Scientist: The target is alpha-ribazole phosphatase from Flavobacteriaceae, or possibly one domain of it.

Its sequence: MEIYLIRHTSPEIEKGVCYGHSDIPLKATFLMESEQVLNAIPKYFDKVYSSPLQRCKQLALVISEDITVDHRLKELNFGSWELKKWTDIPYNEIQFWYDDWVNASTHQGESYQDLQHRAVSFIKDIPCHYNSVAIVTHSGVIRSLWAYFNNIALKKSFHSLVIGYGDVVKIILDAKGNPKLNLKK

The starting 71-residue minibinder: AEAVRRRLAELFEEPTRRYTDDPRVAEEMAALTFRFVLGRMRREGRDTDDPLTPEEAEQATSFYTILLDAG

Structure prediction before any mutation:
């Protein structure tokens, strides 16, 4: 099975603002950015999956009229930090998270370990008879899956994997769901 | 603490170039990350004049990237 992990296009939000689960709209450059995404992927997929957030769904609907939405494909839930400037979040709260941000959750949020677990659970539920699928999702989900299937520590993916808006990462799994080939971006 | 600051400035050059074109956001996120690096060093009983370990450098760079990429 060939899996195309696709990051949504540029969101309309002020830089330096924390967000994950918040439903942020896309920038006006969406049509131009989506055209570039289409040029980087196959024309046909057996199935197109999407995060329920509008920044992912809008791109997924450009790829296919028939999409399946799954909540396990949402970005990290930052909880009470959502929509705050990073500089406005209490220092001691961020310091606690900095010490172990992979395994620690934010107040009323989740950890990146939790995100990886739900993302992997989603991949295991994909029907094994599909040959190619597209998954339109977020950077944290893509990094988590890439780290999992390449057998590397998740915290290393934030430095080693560069994934910009509209970027595509390809993973190939065998019939048992094991990686057949470690693919570069 | 100056050695740490200089090392972080070097480490942050690439993620800054890749993830933001706003030098004010980059400066703010770098200053935040610097405070957290020093805060952890102090809680672990380390001298903040000591050089970063490879593990500390990787953690700081990854965290700074998260702050810039923001989802």
């Amino acid at each position: 099975m060939e899996i195309y992990l696709i990051r949504h296009t540029s969101p309309e939000i002020e830089k330096g603002v924390c967000y994950g689960h918040s439903d942020i709209p896309l920038k006006a450059t969406f049509l131009m950015e989506s055209e570039q995404v289409l040029n980087a992927i196959p024309k046909y997929f057996d199935k197109v999956y999407s995060s329920p957030l509008q920044r992912c769904k809008q791109l997924a609907l450009v790829i296919s009229e028939d999409i399946t939405v799954d909540h396990r494909l949402k970005e990290l839930n930052f909880g009470s930090w959502e929509l705050k400037k990073w500089t406005d979040i209490p220092y001691n709260e961020i310091q606690f998270w900095y010490d172990d941000w992979v395994n620690a959750s934010t107040h009323q949020g989740e950890s990146y370990q939790d995100l990886q677990h739900r993302a992997v659970s989603f991949i295991k539920d994909i029907p094994c008879h599909y040959n190619s699928v597209a998954i339109v999702t977020h950077s944290g989900v893509i990094r988590s899956l890439w780290a999992y299937f390449n057998n590397i520590a998740l915290k290393k993916s934030f430095h080693s994997l560069v994934i910009g808006y509209g970027d595509v990462v390809k993973i190939i799994l065998d019939a048992k769901g094991n990686p057949k080939l470690n693919l570069k971006k | 603490a100056e050695a740490v600051r200089r090392r972080l400035a070097e480490l942050f050059e690439e993620p800054t170039r890749r993830y933001t074109d706003d030098p004010r956001v980059a400066e703010e996120m770098a200053a935040l990350t610097f405070r957290f690096v020093l805060g952890r060093m102090r809680r672990e009983g380390r001298d903040t004049d000591d050089p970063l370990t490879p593990e500390e450098a990787e953690q700081a760079t990854s965290f700074y990237t998260i702050l810039l990429d923001a989802g």

What is the site like?

Colleague: The binder's second and third helices lie against the target's aromatic Trp86, Tyr91, Trp97, Tyr98, Trp101 and Phe158. The site also includes the target's basic Arg7, Arg143, Lys155 and Lys156. All structures and outcomes here are inferred from predictions, not measured.

Scientist: The first round swaps in p.Gln59His on the binder's third helix. What happens?

Colleague: Gln59 rests on target Tyr98 and hydrogen-bonds to its backbone. The swap is a predicted gain and becomes the current lead. Histidine keeps those contacts, reaches target Trp101 and hydrogen-bonds to target Lys155, so a ring with polar atoms may suit this mixed surface.

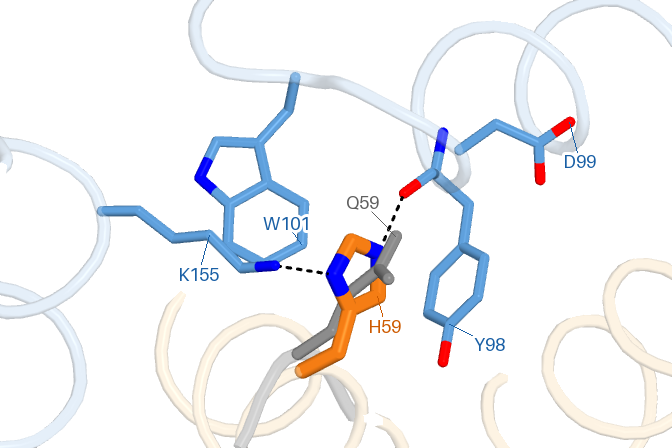
The swap p.Gln59His, old side chain gray and new orange, with target Tyr98, Trp101 and Lys155 in blue. Dashes in these pictures mark polar contacts in a single prediction; the description keeps to bonds found in a majority of the models.

Scientist: What about p.Arg18Lys with p.His59Lys?

Colleague: Arg18, in the first helix, touches target Val162, while His59 spans target Tyr98, Trp101 and Lys155. This version is predicted to bind more weakly. Lys18 keeps its partner, but Lys59 trades target Trp101 and Lys155 for Asp99, perhaps avoiding a like charge.

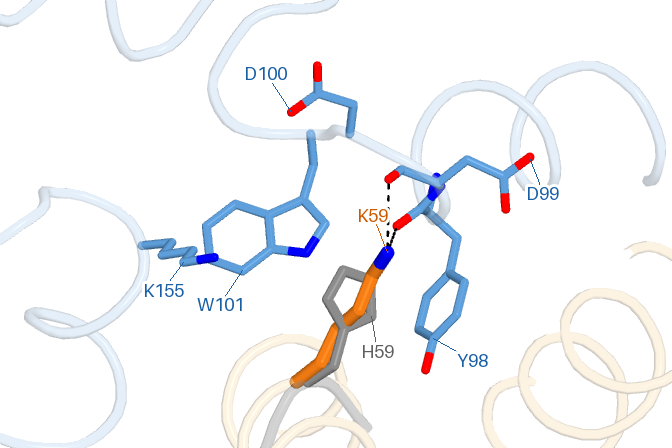
The swap p.His59Lys near target Tyr98, Asp99 and Lys155.

Scientist: And p.Glu28Gln with p.Glu58Arg?

Colleague: Glu28, in the second helix, grazes target Thr87, and Glu58, in the third, meets target His159. Predicted binding hardly moves, and such ties leave the current lead in place. Gln28 settles against Thr87 and Arg58 still meets His159, suggesting that contact needs no particular charge.

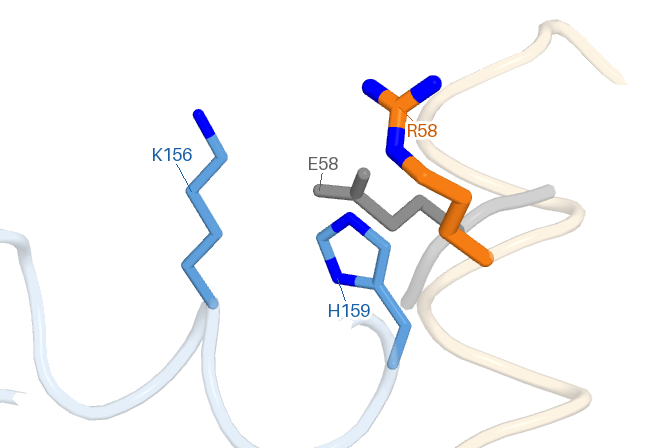
The swap p.Glu58Arg beside target Lys156 and His159.

Scientist: Suppose those positions take p.Glu28Val and p.Glu58Asp?

Colleague: The glutamates again start beside target Thr87 and His159. The computed result is a tie. Val28 only brushes Thr87 and the shorter Asp58 still reaches His159, so the exact side chains seem unimportant.

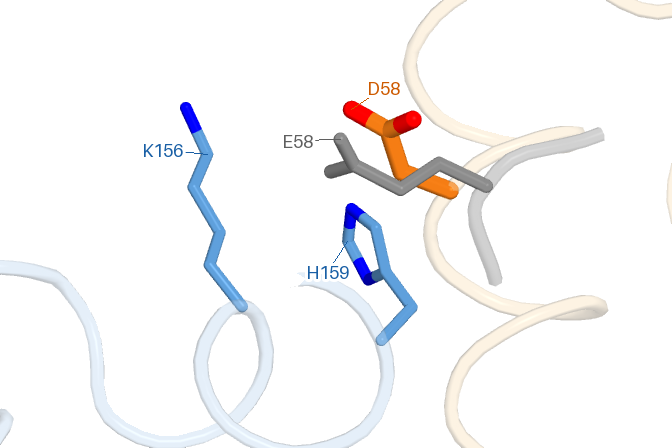
Target Lys156 and His159 around p.Glu58Asp.

Scientist: How do p.Ser62Trp and p.Ile66Leu fare in the third helix?

Colleague: Both original residues touch target Trp101 and Phe158, and Ile66 also meets target Trp97. Predicted binding stays level. Trp62 lies instead against target Lys155, Lys156 and His159, while Leu66 adds target Tyr112. Contacts lost elsewhere may offset these additions.

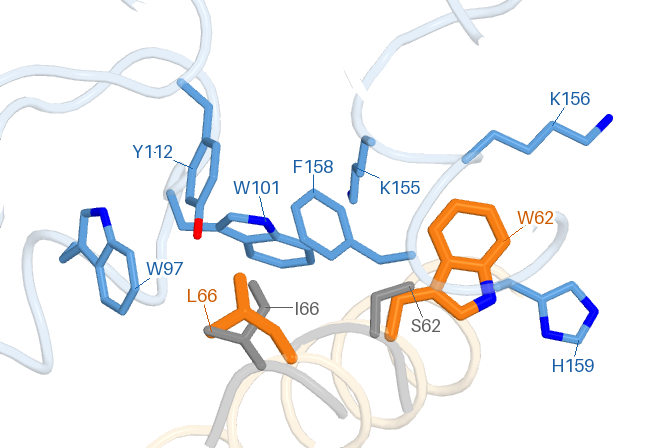
The swaps p.Ser62Trp and p.Ile66Leu among target Trp101, Tyr112, Lys155 and Phe158.

Scientist: What comes of p.Glu28Asp with p.Asp69Trp?

Colleague: Glu28 skims target Thr87, and Asp69, ending the third helix, forms a salt bridge with target Arg7. The pair is computed to be unfavorable. Asp28 contacts Thr87, while Trp69 leans on target Ser139 and Arg143 without that bridge. Losing an acid between arginines is a plausible cause, though neither swap is isolated.

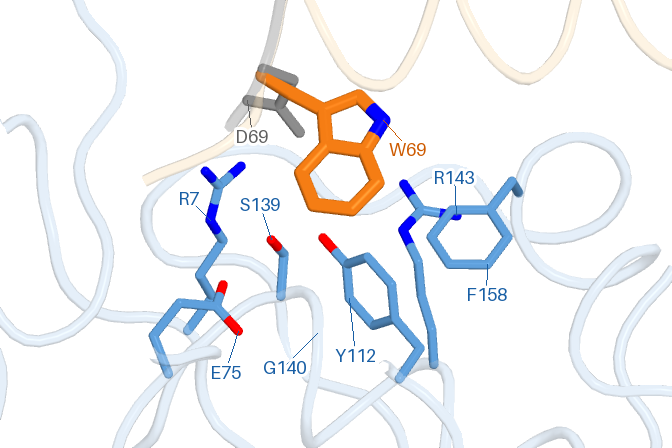
The swap p.Asp69Trp near target Arg7, Ser139 and Arg143.

Scientist: And p.Arg40Lys with p.His59Glu?

Colleague: Arg40, in the second helix, lies on target Tyr98 near the like-charged target Lys155, to which His59 hydrogen-bonds. There is no clear predicted change. Lys40 adds target Asp99, and Glu59 forms a salt bridge with Lys155, possibly compensating for its lost aromatic contacts.

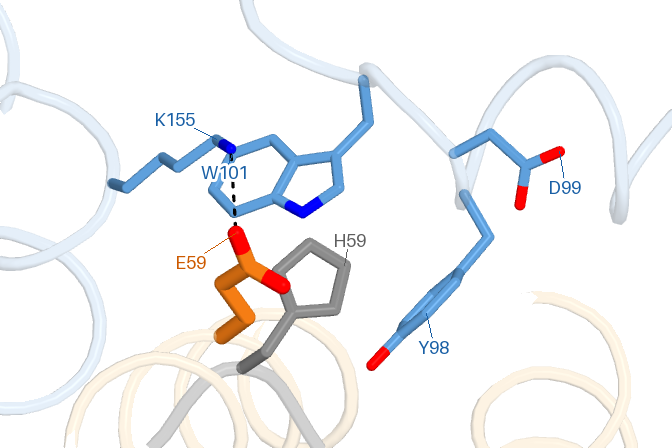
Target Tyr98, Trp101 and Lys155 around p.His59Glu.

Scientist: This round pairs p.Leu32Arg with p.Glu55Asn. What follows?

Colleague: Leu32, in the second helix, sits on target Trp86, and Glu55, in the third, pairs with target Lys155. Modelled binding is much the same. Arg32 hydrogen-bonds to the target backbone at Trp86, Thr87 and Ile89, while Asn55 has no stable partner. The effects might cancel.

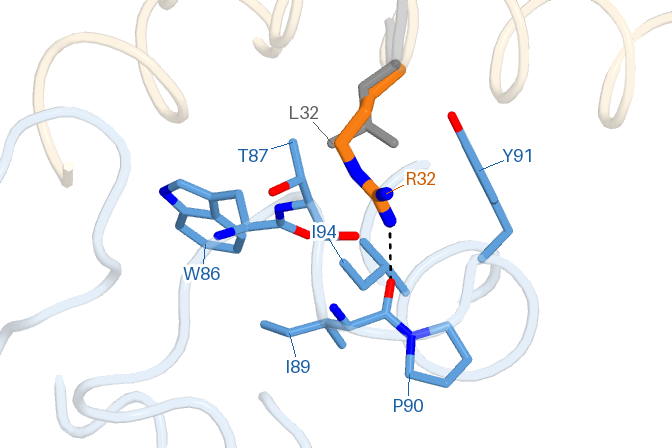
The swap p.Leu32Arg beside target Trp86, Thr87 and Ile89.

Scientist: What does p.Phe63Leu do alone?

Colleague: Phe63, in the third helix, nestles among target Ile94, Trp97, Tyr98 and Trp101. The swap is computed to be neutral. Leucine retains only Tyr98 and Trp101, which may provide enough hydrophobic contact.

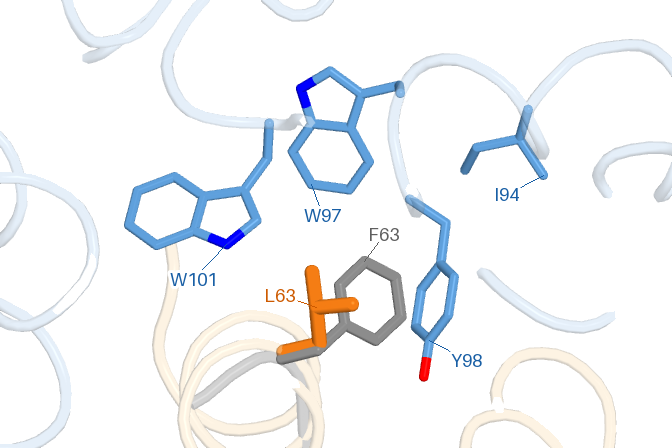
Target Ile94, Trp97, Tyr98 and Trp101 around p.Phe63Leu.

Scientist: And p.Ile66Ser?

Colleague: Ile66 fits against target Trp97, Trp101 and Phe158. The result is a poorer predicted binder. Serine loses Trp97, and a small polar group probably covers these rings less well.

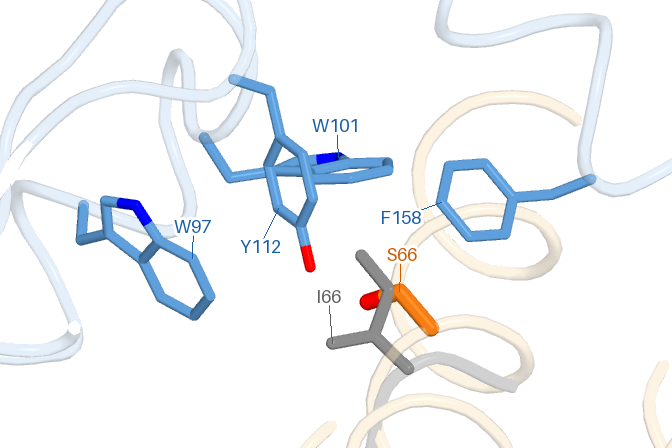
The swap p.Ile66Ser among target Trp97, Trp101 and Phe158.

Scientist: What about p.Arg18Lys by itself?

Colleague: Arg18 leans on target Val162. Predicted binding holds steady, and lysine makes the same contact. That points to p.His59Lys as the likely source of the earlier paired loss.

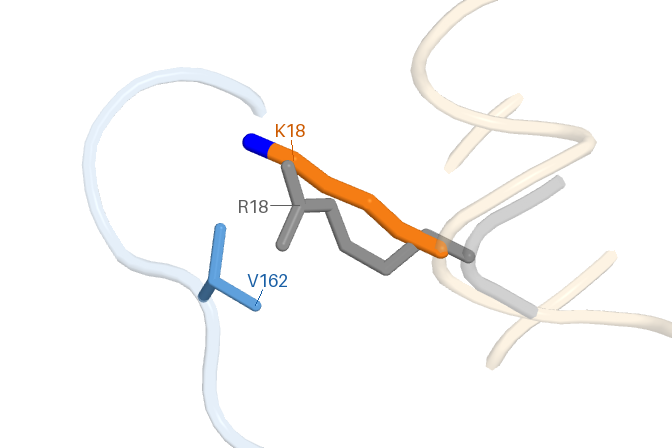
The swap p.Arg18Lys beside target Val162.

Scientist: How does p.Ile66Phe compare with the current lead?

Colleague: Isoleucine's partners are again target Trp97, Trp101 and Phe158. The designs are about equal in predicted binding. Phenylalanine also reaches target Phe78, Trp86 and Tyr112, so hydrophobic character seems to matter more here than extra bulk.

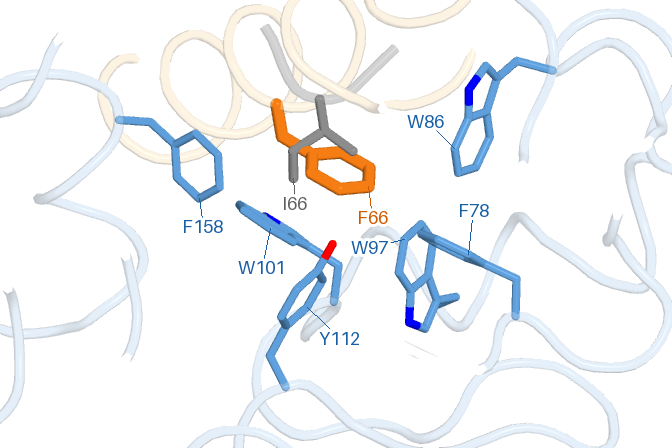
The swap p.Ile66Phe among target Phe78, Trp86, Trp97, Trp101, Tyr112 and Phe158.

Scientist: And p.Ile66Met with p.Gly71Asn?

Colleague: Ile66 occupies that aromatic cluster, while the binder's terminal Gly71 hydrogen-bonds through its backbone to target His8 and Tyr19. Again the prediction barely shifts. Met66 adds target Trp86 and Tyr112, and Asn71 hydrogen-bonds with target Arg7, Tyr19 and Ser139. These contacts do not explain the lack of gain.

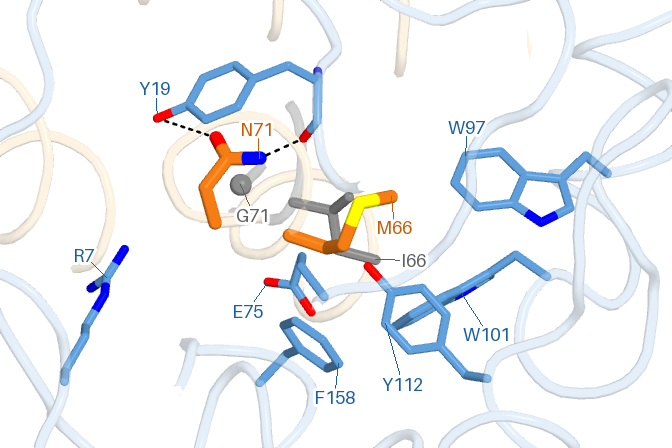
The swaps p.Ile66Met and p.Gly71Asn near target Arg7, Tyr19, Trp101 and Tyr112.

Scientist: What happens with p.Glu58Gln?

Colleague: Glu58 touches target His159. Expected binding is essentially unchanged. Glutamine preserves the contact, another sign that the charge is dispensable.

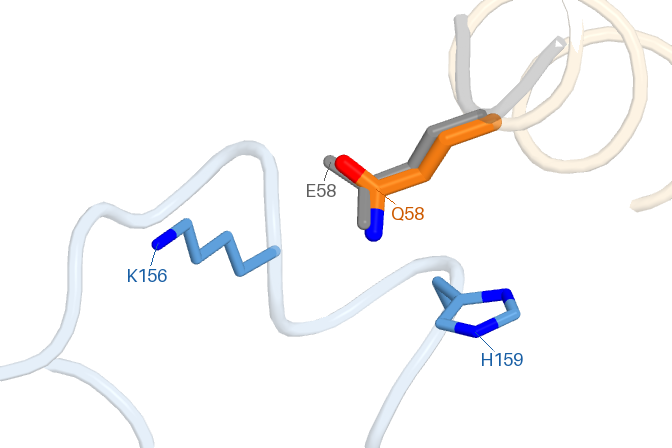
Target Lys156 and His159 beside p.Glu58Gln.

Scientist: How about p.Phe36Leu with p.Gly39Gln, in the second helix?

Colleague: Phe36 lies across target Tyr91, Ile94, Gln95 and Tyr98, while Gly39 scarcely reaches Tyr91 and Gln95. This design is predicted to bind more tightly and becomes the current lead, retaining His59. Leu36 keeps the same neighbors, minus a backbone hydrogen bond, and Gln39 now presses against Tyr91 and Gln95. Glutamine may fill space that glycine leaves empty, but neither swap can be credited alone.

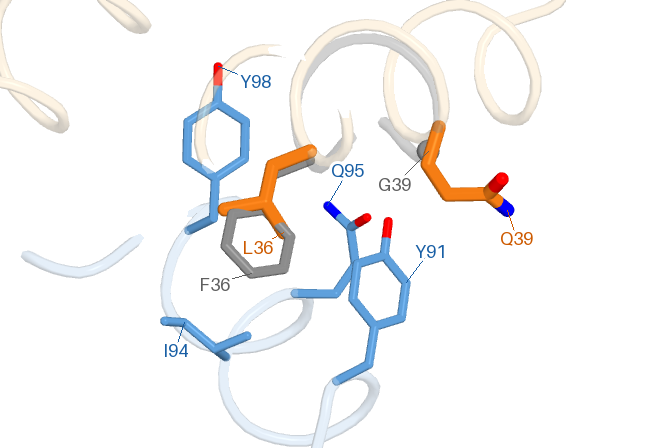
The swaps p.Phe36Leu and p.Gly39Gln against target Tyr91, Ile94, Gln95 and Tyr98.

Scientist: From there, what do p.His59Gln and p.Thr65Ile do?

Colleague: His59 contacts target Tyr98, Trp101 and Lys155, and Thr65, on the same helix, brushes target Arg143 and Phe158. The prediction is a draw. Gln59 keeps its neighbors but loses the Lys155 hydrogen bond, while Ile65 rests on target Phe158 and His159. That added packing may make up for giving up histidine.

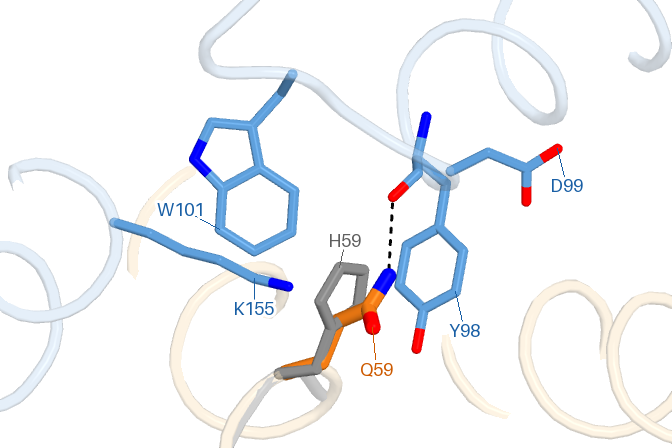
The swap p.His59Gln near target Tyr98, Trp101 and Lys155.

Scientist: And p.Tyr19Phe, in the binder's first helix?

Colleague: This tyrosine hydrogen-bonds to target Arg143. Removing its hydroxyl makes little computed difference. Phe19 only skims target Lys15, Val162 and Ile163, so the bond, which comes and goes between designs, probably contributes little.

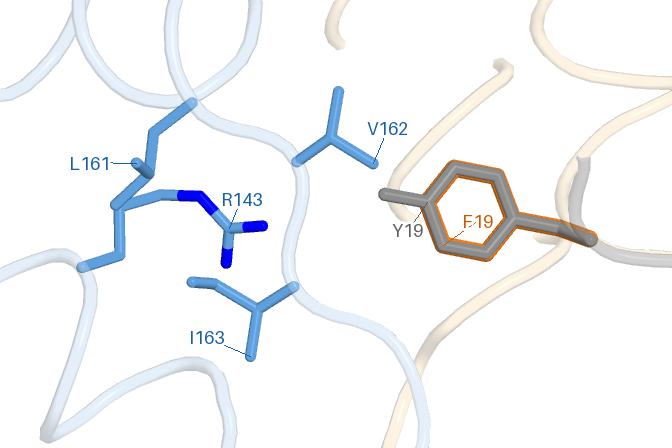
Target Arg143, Val162 and Ile163 around p.Tyr19Phe.

Scientist: What about p.His59Phe with p.Gly71Val?

Colleague: His59 hydrogen-bonds to target Tyr98 and Lys155, and Gly71 pairs backbone to backbone with target Tyr19. The predicted loss is large. Phe59 still touches target Tyr98 and Trp101, and Val71 meets target Tyr19, Glu75 and Phe78, but those hydrogen bonds disappear. Packing apparently cannot replace them, though either swap could be mainly responsible.

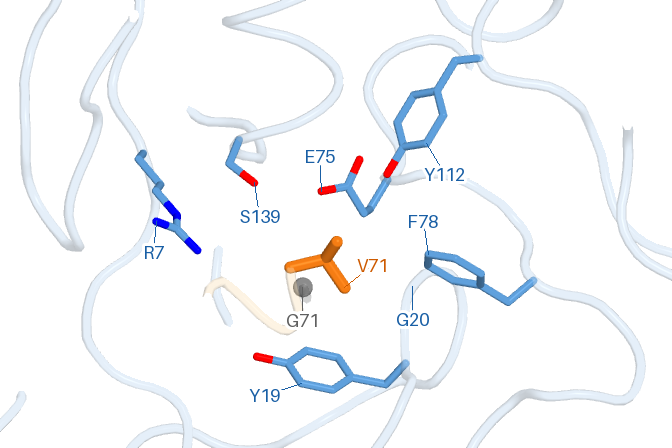
The swap p.Gly71Val beside target Tyr19, Glu75 and Phe78.

Scientist: Which design is best overall?

Colleague: The one carrying p.Gln59His, p.Phe36Leu and p.Gly39Gln. It is a far better predicted binder than the start, with a confidently modelled interface.

Its sequence: AEAVRRRLAELFEEPTRRYTDDPRVAEEMAALTFRLVLQRMRREGRDTDDPLTPEEAEHATSFYTILLDAG

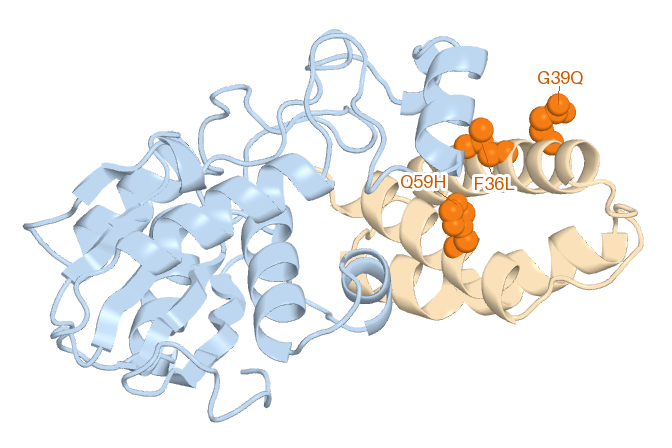
The final complex, target pale blue and binder pale orange, with side chains that differ from the start as orange spheres.

Scientist: So what does this target want from a binder?

Colleague: The predictions favor hydrophobic side chains on the target's aromatic surface, with polar partners alongside. Binder position 66 accepts isoleucine or phenylalanine, and leucine or methionine in paired swaps, while position 63 takes phenylalanine or leucine. Leu36 and Gln39 are favored together against target Tyr91 and Gln95. At binder position 59, histidine suits target Tyr98, Trp101 and Lys155, probably because it both packs and hydrogen-bonds. Binder position 58 tolerates either charge or none.

The predictions argue against serine at 66 and probably lysine at 59. They also favor keeping the binder's acidic Asp69 near target Arg7 and Arg143, and avoiding Phe59 combined with Val71, although both lessons rest on paired swaps. Simply touching more of the target often brings no predicted gain.